The target is fogD, a short-chain dehydrogenase from Aspergillus ruber. The site lies near the C-terminal end of the sequence shown, where short helices and adjoining loops present aromatic and aliphatic side chains bordered by arginines.

Target sequence: MSTKFALVTGCGQGGIGEALITEYARRGIHAIATVLPAEPSDHLARAGITFFPLDVTNEESVLELKARVQKLTGGRLDVLVNCAGIAYTMTAIDTDVAAVQRMFNVNVFGPMRMVHHFHDMIIKATGAIVNIGSIGGVVPYLYGSSYNATKAALQHWSNTLRVEMAPFDVRVITVISGEVATNILKNDAHRRLPEGSYYSPLAENFRQHVTRTPPRTTDRFQYAANVVAESLRSSPSAWFWYGSQSTLIRFLDMFCWRTVWDSLFWRMFDLGKLKEAHSSKAKKQV

Starting design, an 87-residue minibinder: SDDDDELFDEAEIARMAKRIARYASLARNGGKPASAAQQAMAEAFLRVVSREYNGDAEVRRGIRRLGRAESLAEFKETLIDLLMIIF

Computed backbone of the complex, before any changes:
């Protein structure tokens, strides 16, 4: 029986990628982890997991990785998991576009670069591509306009990729991830509204949002067990909804009225308080 | 009440799912009958929420109110109330 190879982007300690790579290794698959060049890798070394540096935003870094993986595998790759991602929490009108461009480069163009350079190895193996999306790609969460845009773009690109790759018997799985216990939110917890923002009446709501611990999260190893299992099926789901609240969100998205999110988030994010503050200010100017 | 502390039986799930699916269809599709897919998803929704929030009497009361809604406006209001408890 020939050895299978799985490559996972974004395997930093405490994240989804670490959990995924650990699960591939546990199943006897030759797991190939990646971390940013400056990122710690001791967790992978202690686990005996093959790892290489990768910056998905850097074309030369992707080419260097391809050369190493090609040598290791003999030019075949059974699974590619595009898991590397970053967050950016801000209102749409207060967004720094340069920060958004960086986030698109990681969350969207990164997977595009990976597939562009690795498709020959994946086709040779009749393999699978797993794109780690988010409920943010379907739900208009407040202060996530740009992050949600990257996940919507990734998910739609993934859907087209699935159709295009089908003639080669390559499966493409779009994962719609619910809330998973990871460290991605910690990297963004420092965010604050800019001085003079129209949203300043909600500044405490914003602070609580970026520092929150979600009340219901999926254990990242349980999440990994299910995503890895799905990636190895001969006929996997095209859209794999997994994680906290994903069934609820799937029902709302597919079957409820189109603006249910507007009604919910008006109450959840206390937008009435903002409206009242704005209206009172406008009346004083008259 | 004791009903608020117990899992829904199969007949109760089916009855509530049919009503939920009907109002979801009315809200989304303007009065068209609920499709078989909408009914199946409403059943899946009820089973998952009941299991995942087992022991939460407020959630079970919210589900019952949703399944007993008598107008589109009541359905929408009770759905948002339930979601505010869950989220």
């Amino acid at each position: 029986m020939s050895t299978k190879f799985a490559l996972v982007t974004g395997c930093g300690q405490g994240g989804i990628g670490e959990a995924l790579i650990t699960e591939y290794a546990r199943r006897g698959i030759h797991a190939i982890a990646t971390v940013l060049p400056a990122e710690p890798s001791d967790h992978l070394a202690r686990a005996g997991i093959t790892f290489f540096p990768l910056d998905v935003t850097n074309e030369e870094s992707v080419l260097e990785l391809k050369a190493r993986v090609q040598k290791l595998t003999g030019g075949r790759l059974d699974v590619l998991v595009n898991c590397a991602g970053i967050a950016y929490t801000m209102t749409a009108i207060d967004t720094d576009v340069a920060a958004v461009q960086r986030m698109f480069n990681v969350n969207v163009f990164g997977p595009m670069r990976m597939v562009h350079h690795f498709h020959d190895m994946i086709i040779k193996a009749t393999g699978a591509i797993v794109n780690i999306g988010s409920i943010g790609g379907v739900v208009p969460y407040l202060y996530g306009s740009s992050y949600n845009a990257t996940k919507a773009a990734l998910q739609h690109w993934s859907n087209t990729l699935r159709v295009e790759m089908a003639p080669f018997d390559v499966r493409v799985i779009t994962v719609i991830s619910g809330e998973v216990a990871t460290n991605i939110l910690k990297n963004d917890a420092h965010r604050r509204l800019p001085e003079g923002s129209y949203y300043s009446p909600l500044a405490e709501n914003f602070r609580q949002h970026v520092t929150r611990t979600p009340p219901r999260t999926t254990d990242r190893f349980q999440y990994a067990a299910n995503v890895v299992a799905e990636s190895l099926r001969s006929s996997p789901s095209a859209w794999f909804w997994y994680g906290s609240q994903s069934t609820l969100i799937r029902f709302l998205d597919m079957f409820c009225w189109r603006t249910v999110w507007d009604s919910l988030f008006w109450r959840m994010f206390d937008l009435g308080k903002l409206k009242e503050a704005h209206s009172s200010k406008a009346k004083k100017q008259v | 009440s004791d009903d608020d502390d117990e899992l829904f039986d199969e007949a109760e799930i089916a009855r509530m799912a049919k009503r939920i699916a009907r109002y979801a269809s009315l809200a989304r599709n303007g009065g068209k009958p609920a499709s078989a897919a909408q009914q199946a998803m409403a059943e899946a929704f009820l089973r998952v929420v009941s299991r995942e929030y087992n022991g939460d009497a407020e959630v079970r009361r919210g589900i019952r109110r949703l399944g007993r809604a008598e107008s589109l406006a009541e359905f929408k209001e009770t759905l948002i109330d339930l979601l505010m408890i869950i989220f």

At the start, binder helix 2 lies against the target's Phe251 and Phe255, helix 1 reaches the loop around Trp257, and helix 4 covers Leu248, Leu252 and Leu264. Throughout, residues numbered above 200 are the target's and the others are the binder's. All structures and binding effects here are computed, and would take experiments to confirm. Each step is compared with the parent sequence, meaning the best design up to that point.

Step 1, A24D, is predicted to be harmful. Ala24 in helix 1 only grazes the target's Phe255, and with aspartate there the binder has no reliably modelled position. A carboxylate probably pays to shed its water beside such a nonpolar surface. The starting design remains the parent sequence.

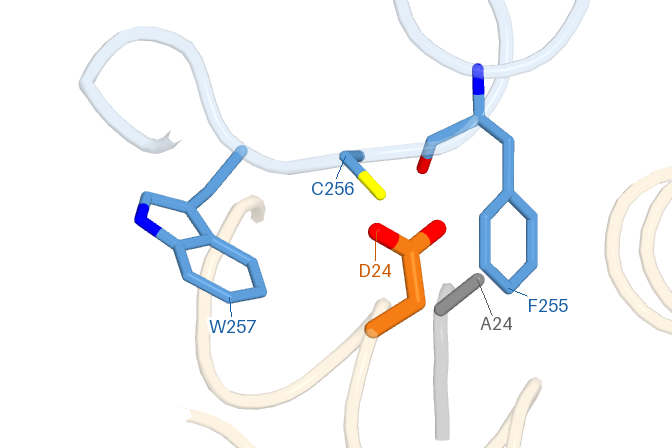
A24D near Phe255, Cys256 and Trp257, with the old side chain in gray, the new one in orange and target residues in blue. Dashes in these pictures mark polar contacts in a single prediction; a bond that most other predictions lack is treated as absent in the text.

In step 2, F45M, predicted affinity rises. Met45 in helix 2 rests against Leu248 and Phe251, as the phenylalanine did. Elsewhere, Ala42 gains contact with Phe251, Ile86 with Leu248 and Phe87 with Trp261. A flexible side chain may let the helices settle more closely than a rigid ring allows. F45M is carried forward.

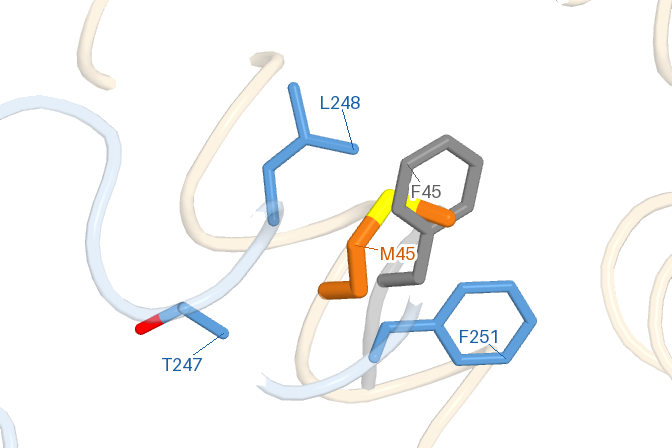
F45M with the target's Thr247, Leu248 and Phe251.

Step 3, A37R, is predicted to be harmless, with no clear gain. Ala37 in helix 2 brushes Phe255, and the much longer arginine only skims Met254 and Phe255. The position seems too peripheral for the added length or charge to matter. The replacement is not kept.

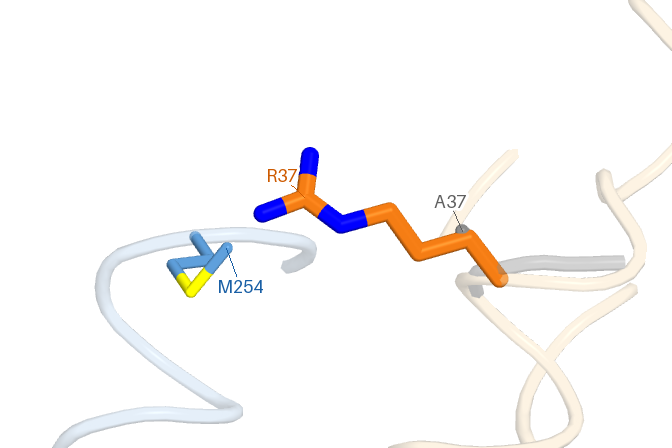
A37R beside the target's Met254.

Step 4 combines A24M, Q38M, L79Y and I80L, and the predicted effect is strongly negative. In the parent sequence, Ala24 sits at the edge of Phe251, Phe255 and Cys256, and Gln38 lies on Phe255. In helix 4, Leu79 meets Leu252 and Trp257, while Ile80 meets Trp257, Ser263, Leu264 and Arg267. The variant yields no dependable complex. Extra bulk at 24 or 79 could crowd the interface, but the replacements cannot be judged separately.

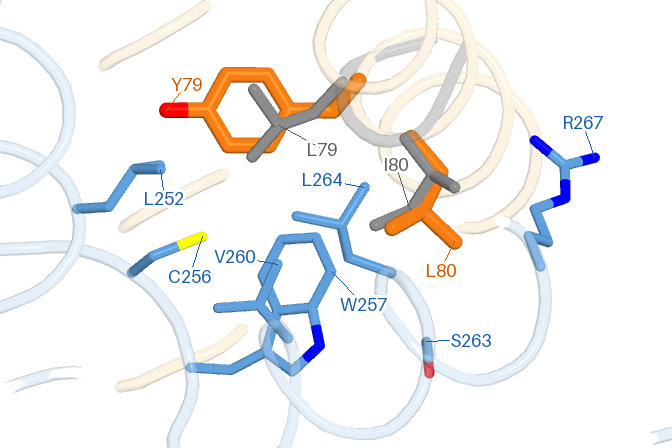
I80L and L79Y with the target's Leu252, Trp257, Ser263, Leu264 and Arg267.

Step 5, with R28I, A42E, Y53K and L83S, gives a far poorer predicted binder whose placement is uncertain. Arg28 in helix 1 had hydrogen-bonded to the backbone of Asp253, Met254 and Cys256, which an isoleucine side chain cannot do. Glu42 puts a charge where alanine touched Phe251. Lys53 displaces a tyrosine that lay against Arg216 and bonded to Gln245, and Ser83 removes a leucine nestled among Leu248, Leu252 and Leu264. Any of these could contribute.

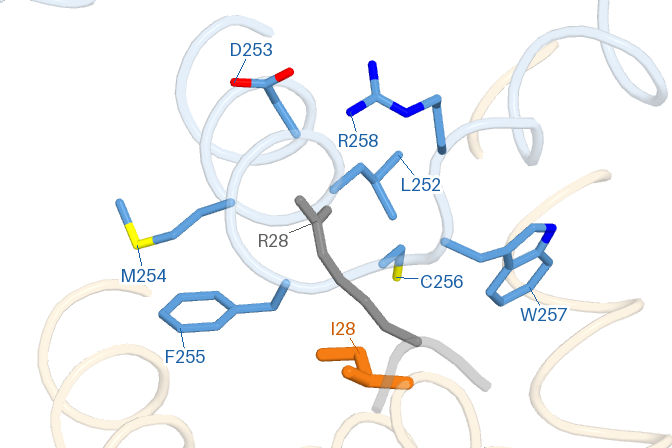
R28I beside the target segment from Leu252 to Arg258.

Step 6 makes A37R, Q38S, A42G and A44R, all in helix 2, and is expected to help. Neither arginine holds a lasting contact with the target. Ser38 and Gly42 pull back from Phe255 and Phe251 respectively, touching them only lightly. Ala24 now lies against Phe251 and Cys256, and Met45 reaches Arg250, while Ile20 loses Phe251 and Met41 loses Arg250 and Phe251. Smaller side chains may let the target's rings seat differently between the binder's helices, though no single replacement can be credited. All four join the parent sequence.

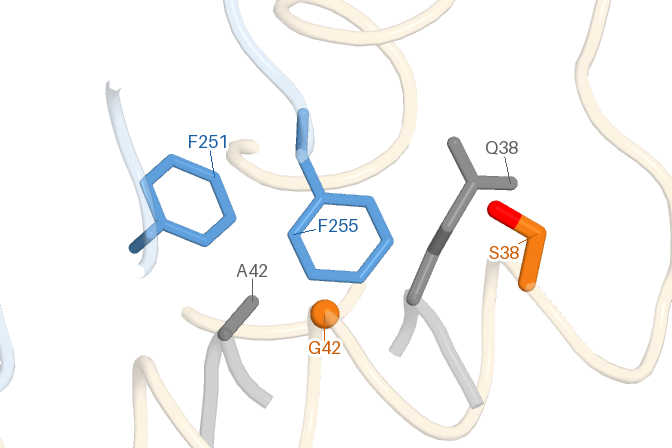
Q38S and A42G with the target's Phe251 and Phe255.

With M84E in step 7, predicted affinity falls. Met84 in helix 4 spans Leu264, Arg267 and Met268. Glutamate keeps only Arg267, with which it forms a salt bridge, and Tyr53 picks up contact with Arg216. The ion pair apparently fails to repay the lost hydrophobic contact, perhaps because Asp81 already offers Arg267 a partner. Met84 stays.

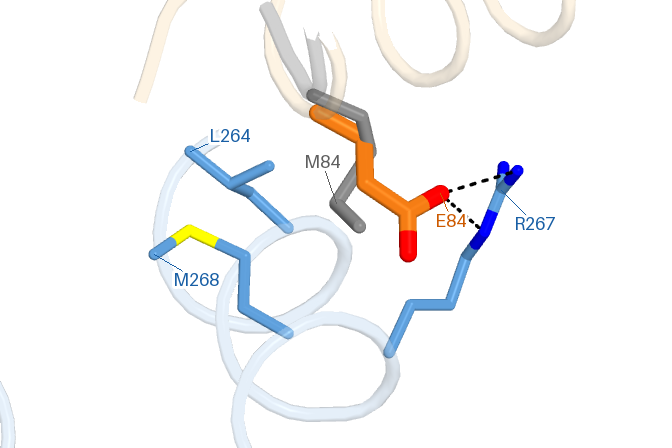
M84E with the target's Leu264, Arg267 and Met268.

Step 8, A27G, is predicted to be helpful. The methyl group of Ala27 in helix 1 rests on Trp257, whereas glycine hardly reaches it. Phe75 in helix 4 now meets the tryptophan, and Ile80 no longer does. Glycine usually costs some helix stability, but here the space it opens may let the indole ring turn toward an aromatic partner. A27G is carried forward.

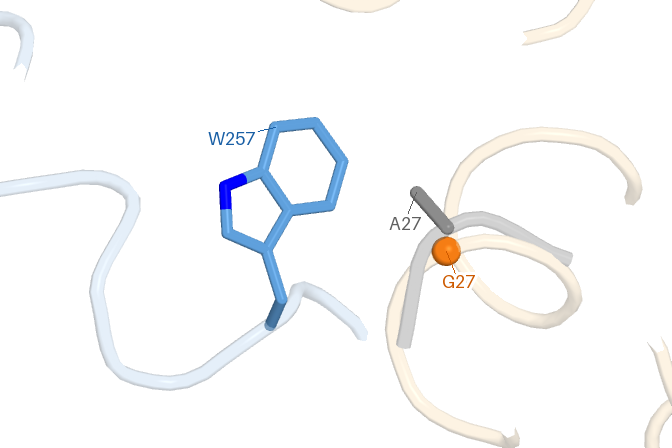
A27G next to the target's Trp257.

Step 9 brings together A24W, R28V, I86W and F87L, and is expected to hurt badly. No trustworthy binding arrangement emerges, so only the old contacts offer clues. Tryptophan must fit where Ala24 met Phe251 and Cys256, and valine cannot reproduce the hydrogen bonds of Arg28. At the binder's C-terminus, Ile86 had touched Leu248, and Phe87 had lain among Gln245, Leu248, Ile249 and Trp261. Crowding and lost contacts are both plausible causes, and the set is dropped.

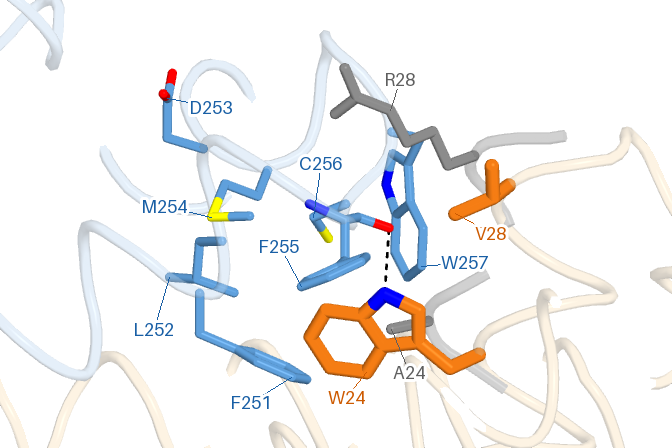
R28V and A24W with the target segment from Phe251 to Trp257.

For step 10, M45I, the predicted effect is roughly neutral. Isoleucine retains the methionine's contacts with Arg250, Phe251 and Phe255 but misses Met254. Arg28 also stops packing against Met254, while Glu52 gains a hydrogen bond to Thr247. Taken with step 2, this suggests that a medium-sized, nonaromatic hydrophobe suits position 45 and that the sulfur is dispensable. The parent sequence keeps Met45.

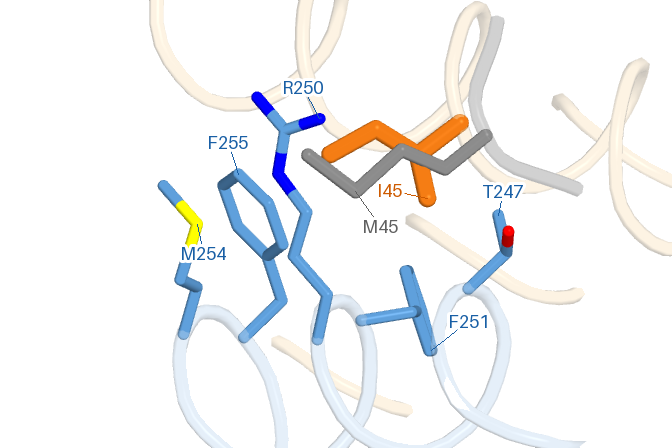
M45I with the target's Arg250, Phe251, Met254 and Phe255.

In step 11, G27A, M41R, G42P and I86F together lower predicted affinity sharply. Ala27 returns to Trp257, undoing the helpful replacement of step 8. Arg41 still touches Phe255 but brings a positive charge close to Arg250. Pro42 contacts Phe251 and Phe255, though proline tends to distort a helix. Phe86 keeps Leu248, lies against Arg216 and Gln245, and moves its backbone hydrogen bond from the former to the latter. Arg28 loses its bond to Asp253, and Phe87 loses Leu248. New salt bridges from Glu58 to Arg216 and Glu77 to Arg267 do not rescue the set.

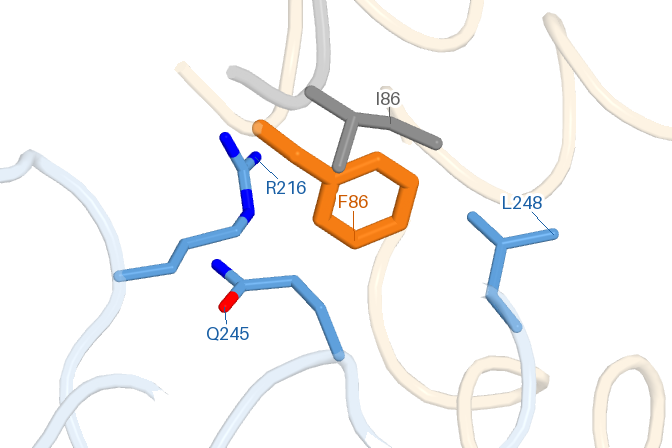
I86F with the target's Arg216, Gln245 and Leu248.

Step 12, F75M, is predicted to be very harmful. Both phenylalanine and methionine touch Trp257, so the contacts alone do not explain the loss. A flat ring may pair better with the indole, or may support the binder's own fold. The swap that helps at position 45 evidently does not transfer here, and Phe75 stays.

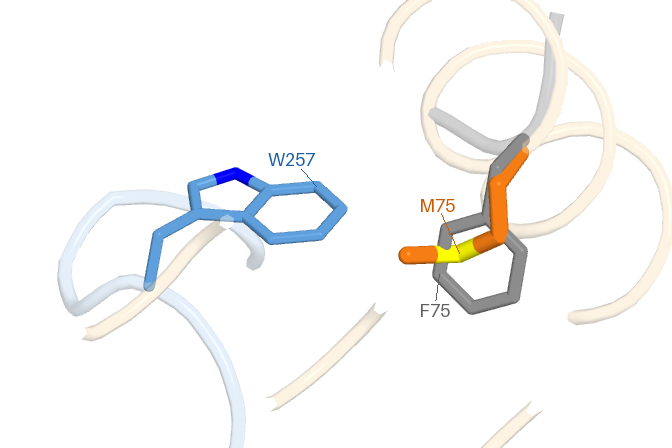
F75M against the target's Trp257.

Step 13, L83V, makes a much poorer predicted binder. Leu83 in helix 4 reaches Leu248, Leu252 and Leu264, while the shorter valine misses Leu248. Phe87 also leaves Leu248 and takes up contact with Leu264. This leucine cluster seems to need the full reach of Leu83, and valine's β-branching is also less comfortable in a helix. Leucine is retained.

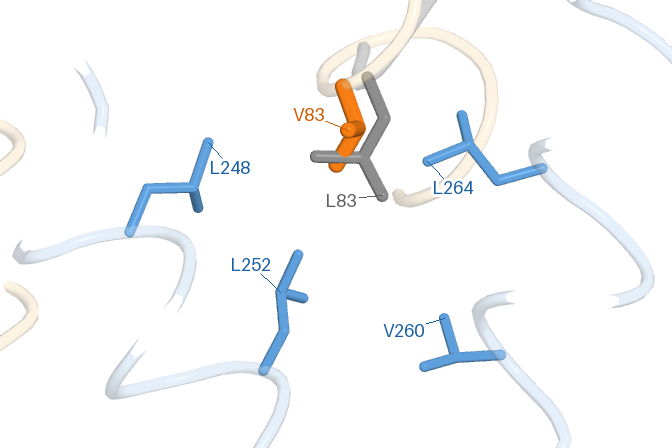
L83V among the target's Leu248, Leu252, Val260 and Leu264.

Step 14 introduces R28Q, M45L, D56E and F87Y, with a large negative predicted effect. Gln28 still bonds to the backbone of Met254 and Cys256, but loses the bond to Asp253 and the packing against Met254 and Trp257. Leu45 trades Met254 for Thr247, and Tyr87 trades Trp261 for Met268. Glu56 preserves the loop's salt bridge with Arg216, although the backbone bond from Ile85 to that arginine disappears. Removing the charge near Arg258 is not enough to save the set, and seemingly conservative changes can be costly together.

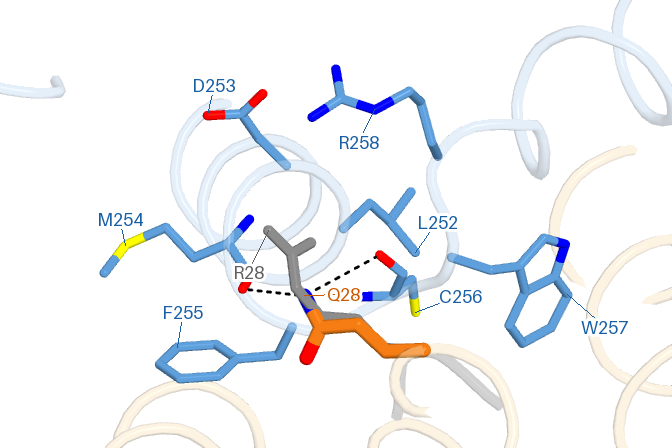
R28Q beside the target segment from Leu252 to Arg258.

In step 15, S38V, G42A, V48P and I86L leave predicted affinity about level. Val38 and Ala42 both settle on Phe255, while Pro48 gives up the valine's contact with Thr247. Leu86 shifts from Arg216 and Leu248 to Gln245. Ile20 regains Phe251, and Glu58 and Val59 engage Arg216, but Arg28 loses its bond to Asp253. Gains and losses may cancel, so losing that bond need not be decisive. The parent sequence is unchanged.

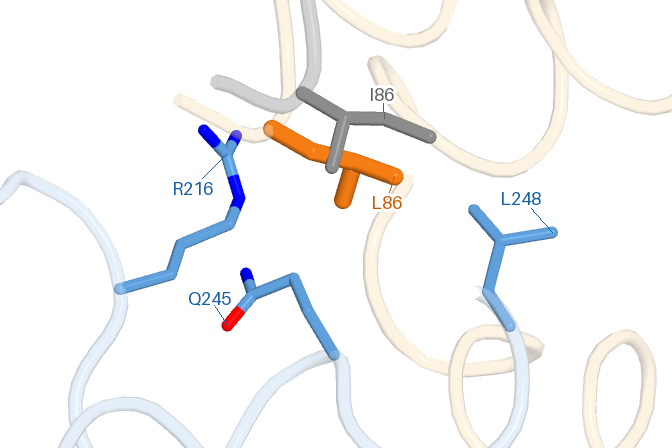
I86L with the target's Arg216, Gln245 and Leu248.

Step 16, comprising A24I, G27I, S38Y and L83Q, is expected to hurt severely. Ile24 touches Phe251, Phe255, Cys256 and Trp257, Ile27 presses on Trp257, and Tyr38 bonds to the backbone of Phe255. Arg28 gains a bond to that backbone too, but loses those to Asp253 and Met254. Gln83 abandons Leu248 and Leu252, keeping Leu264, touching Trp261 and bonding to the backbone of Val260. Steps 8 and 13 make positions 27 and 83 likely suspects, though neither is isolated here.

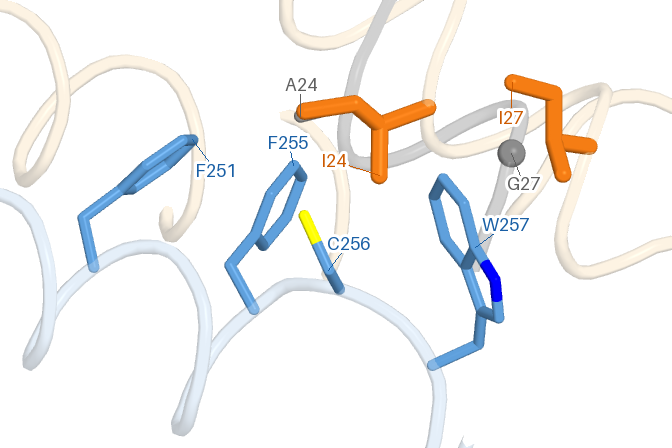
A24I and G27I with the target's Phe251, Phe255, Cys256 and Trp257.

The best design overall comes from step 8 and carries A27G, A37R, Q38S, A42G, A44R and F45M. It is a far better predicted binder than the start, with a confidently modelled interface.

Final sequence: SDDDDELFDEAEIARMAKRIARYASLGRNGGKPASARSQAMGERMLRVVSREYNGDAEVRRGIRRLGRAESLAEFKETLIDLLMIIF

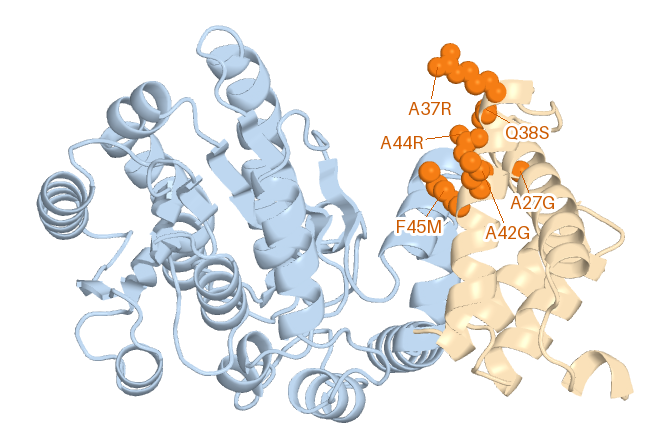
The whole final complex, with the target in pale blue, the binder in pale orange and side chains that differ from the start as orange spheres.

The predictions favor a binder that covers this site's hydrophobic surface while leaving room for its rings. Helix 4 carries much of the interface, with leucine at 83 reaching Leu248, Leu252 and Leu264, a hydrophobic methionine at 84 and phenylalanine at 75 against Trp257. Position 45 suits methionine or isoleucine, and position 27 does better with glycine than alanine. The best design also keeps Ala24 small, Leu79, Ile80 and Phe87 hydrophobic, and Arg28 bonded to the target's backbone, with Asp56 and Asp81 pairing with Arg216 and Arg267. Support for these is weaker, since most change only in groups or not at all, and positions 38 and 42 allow some latitude. The predictions argue against acidic residues at 24 or 84, shortening Leu83, removing the ring at 75 and, more tentatively, adding bulk at 24 and 27.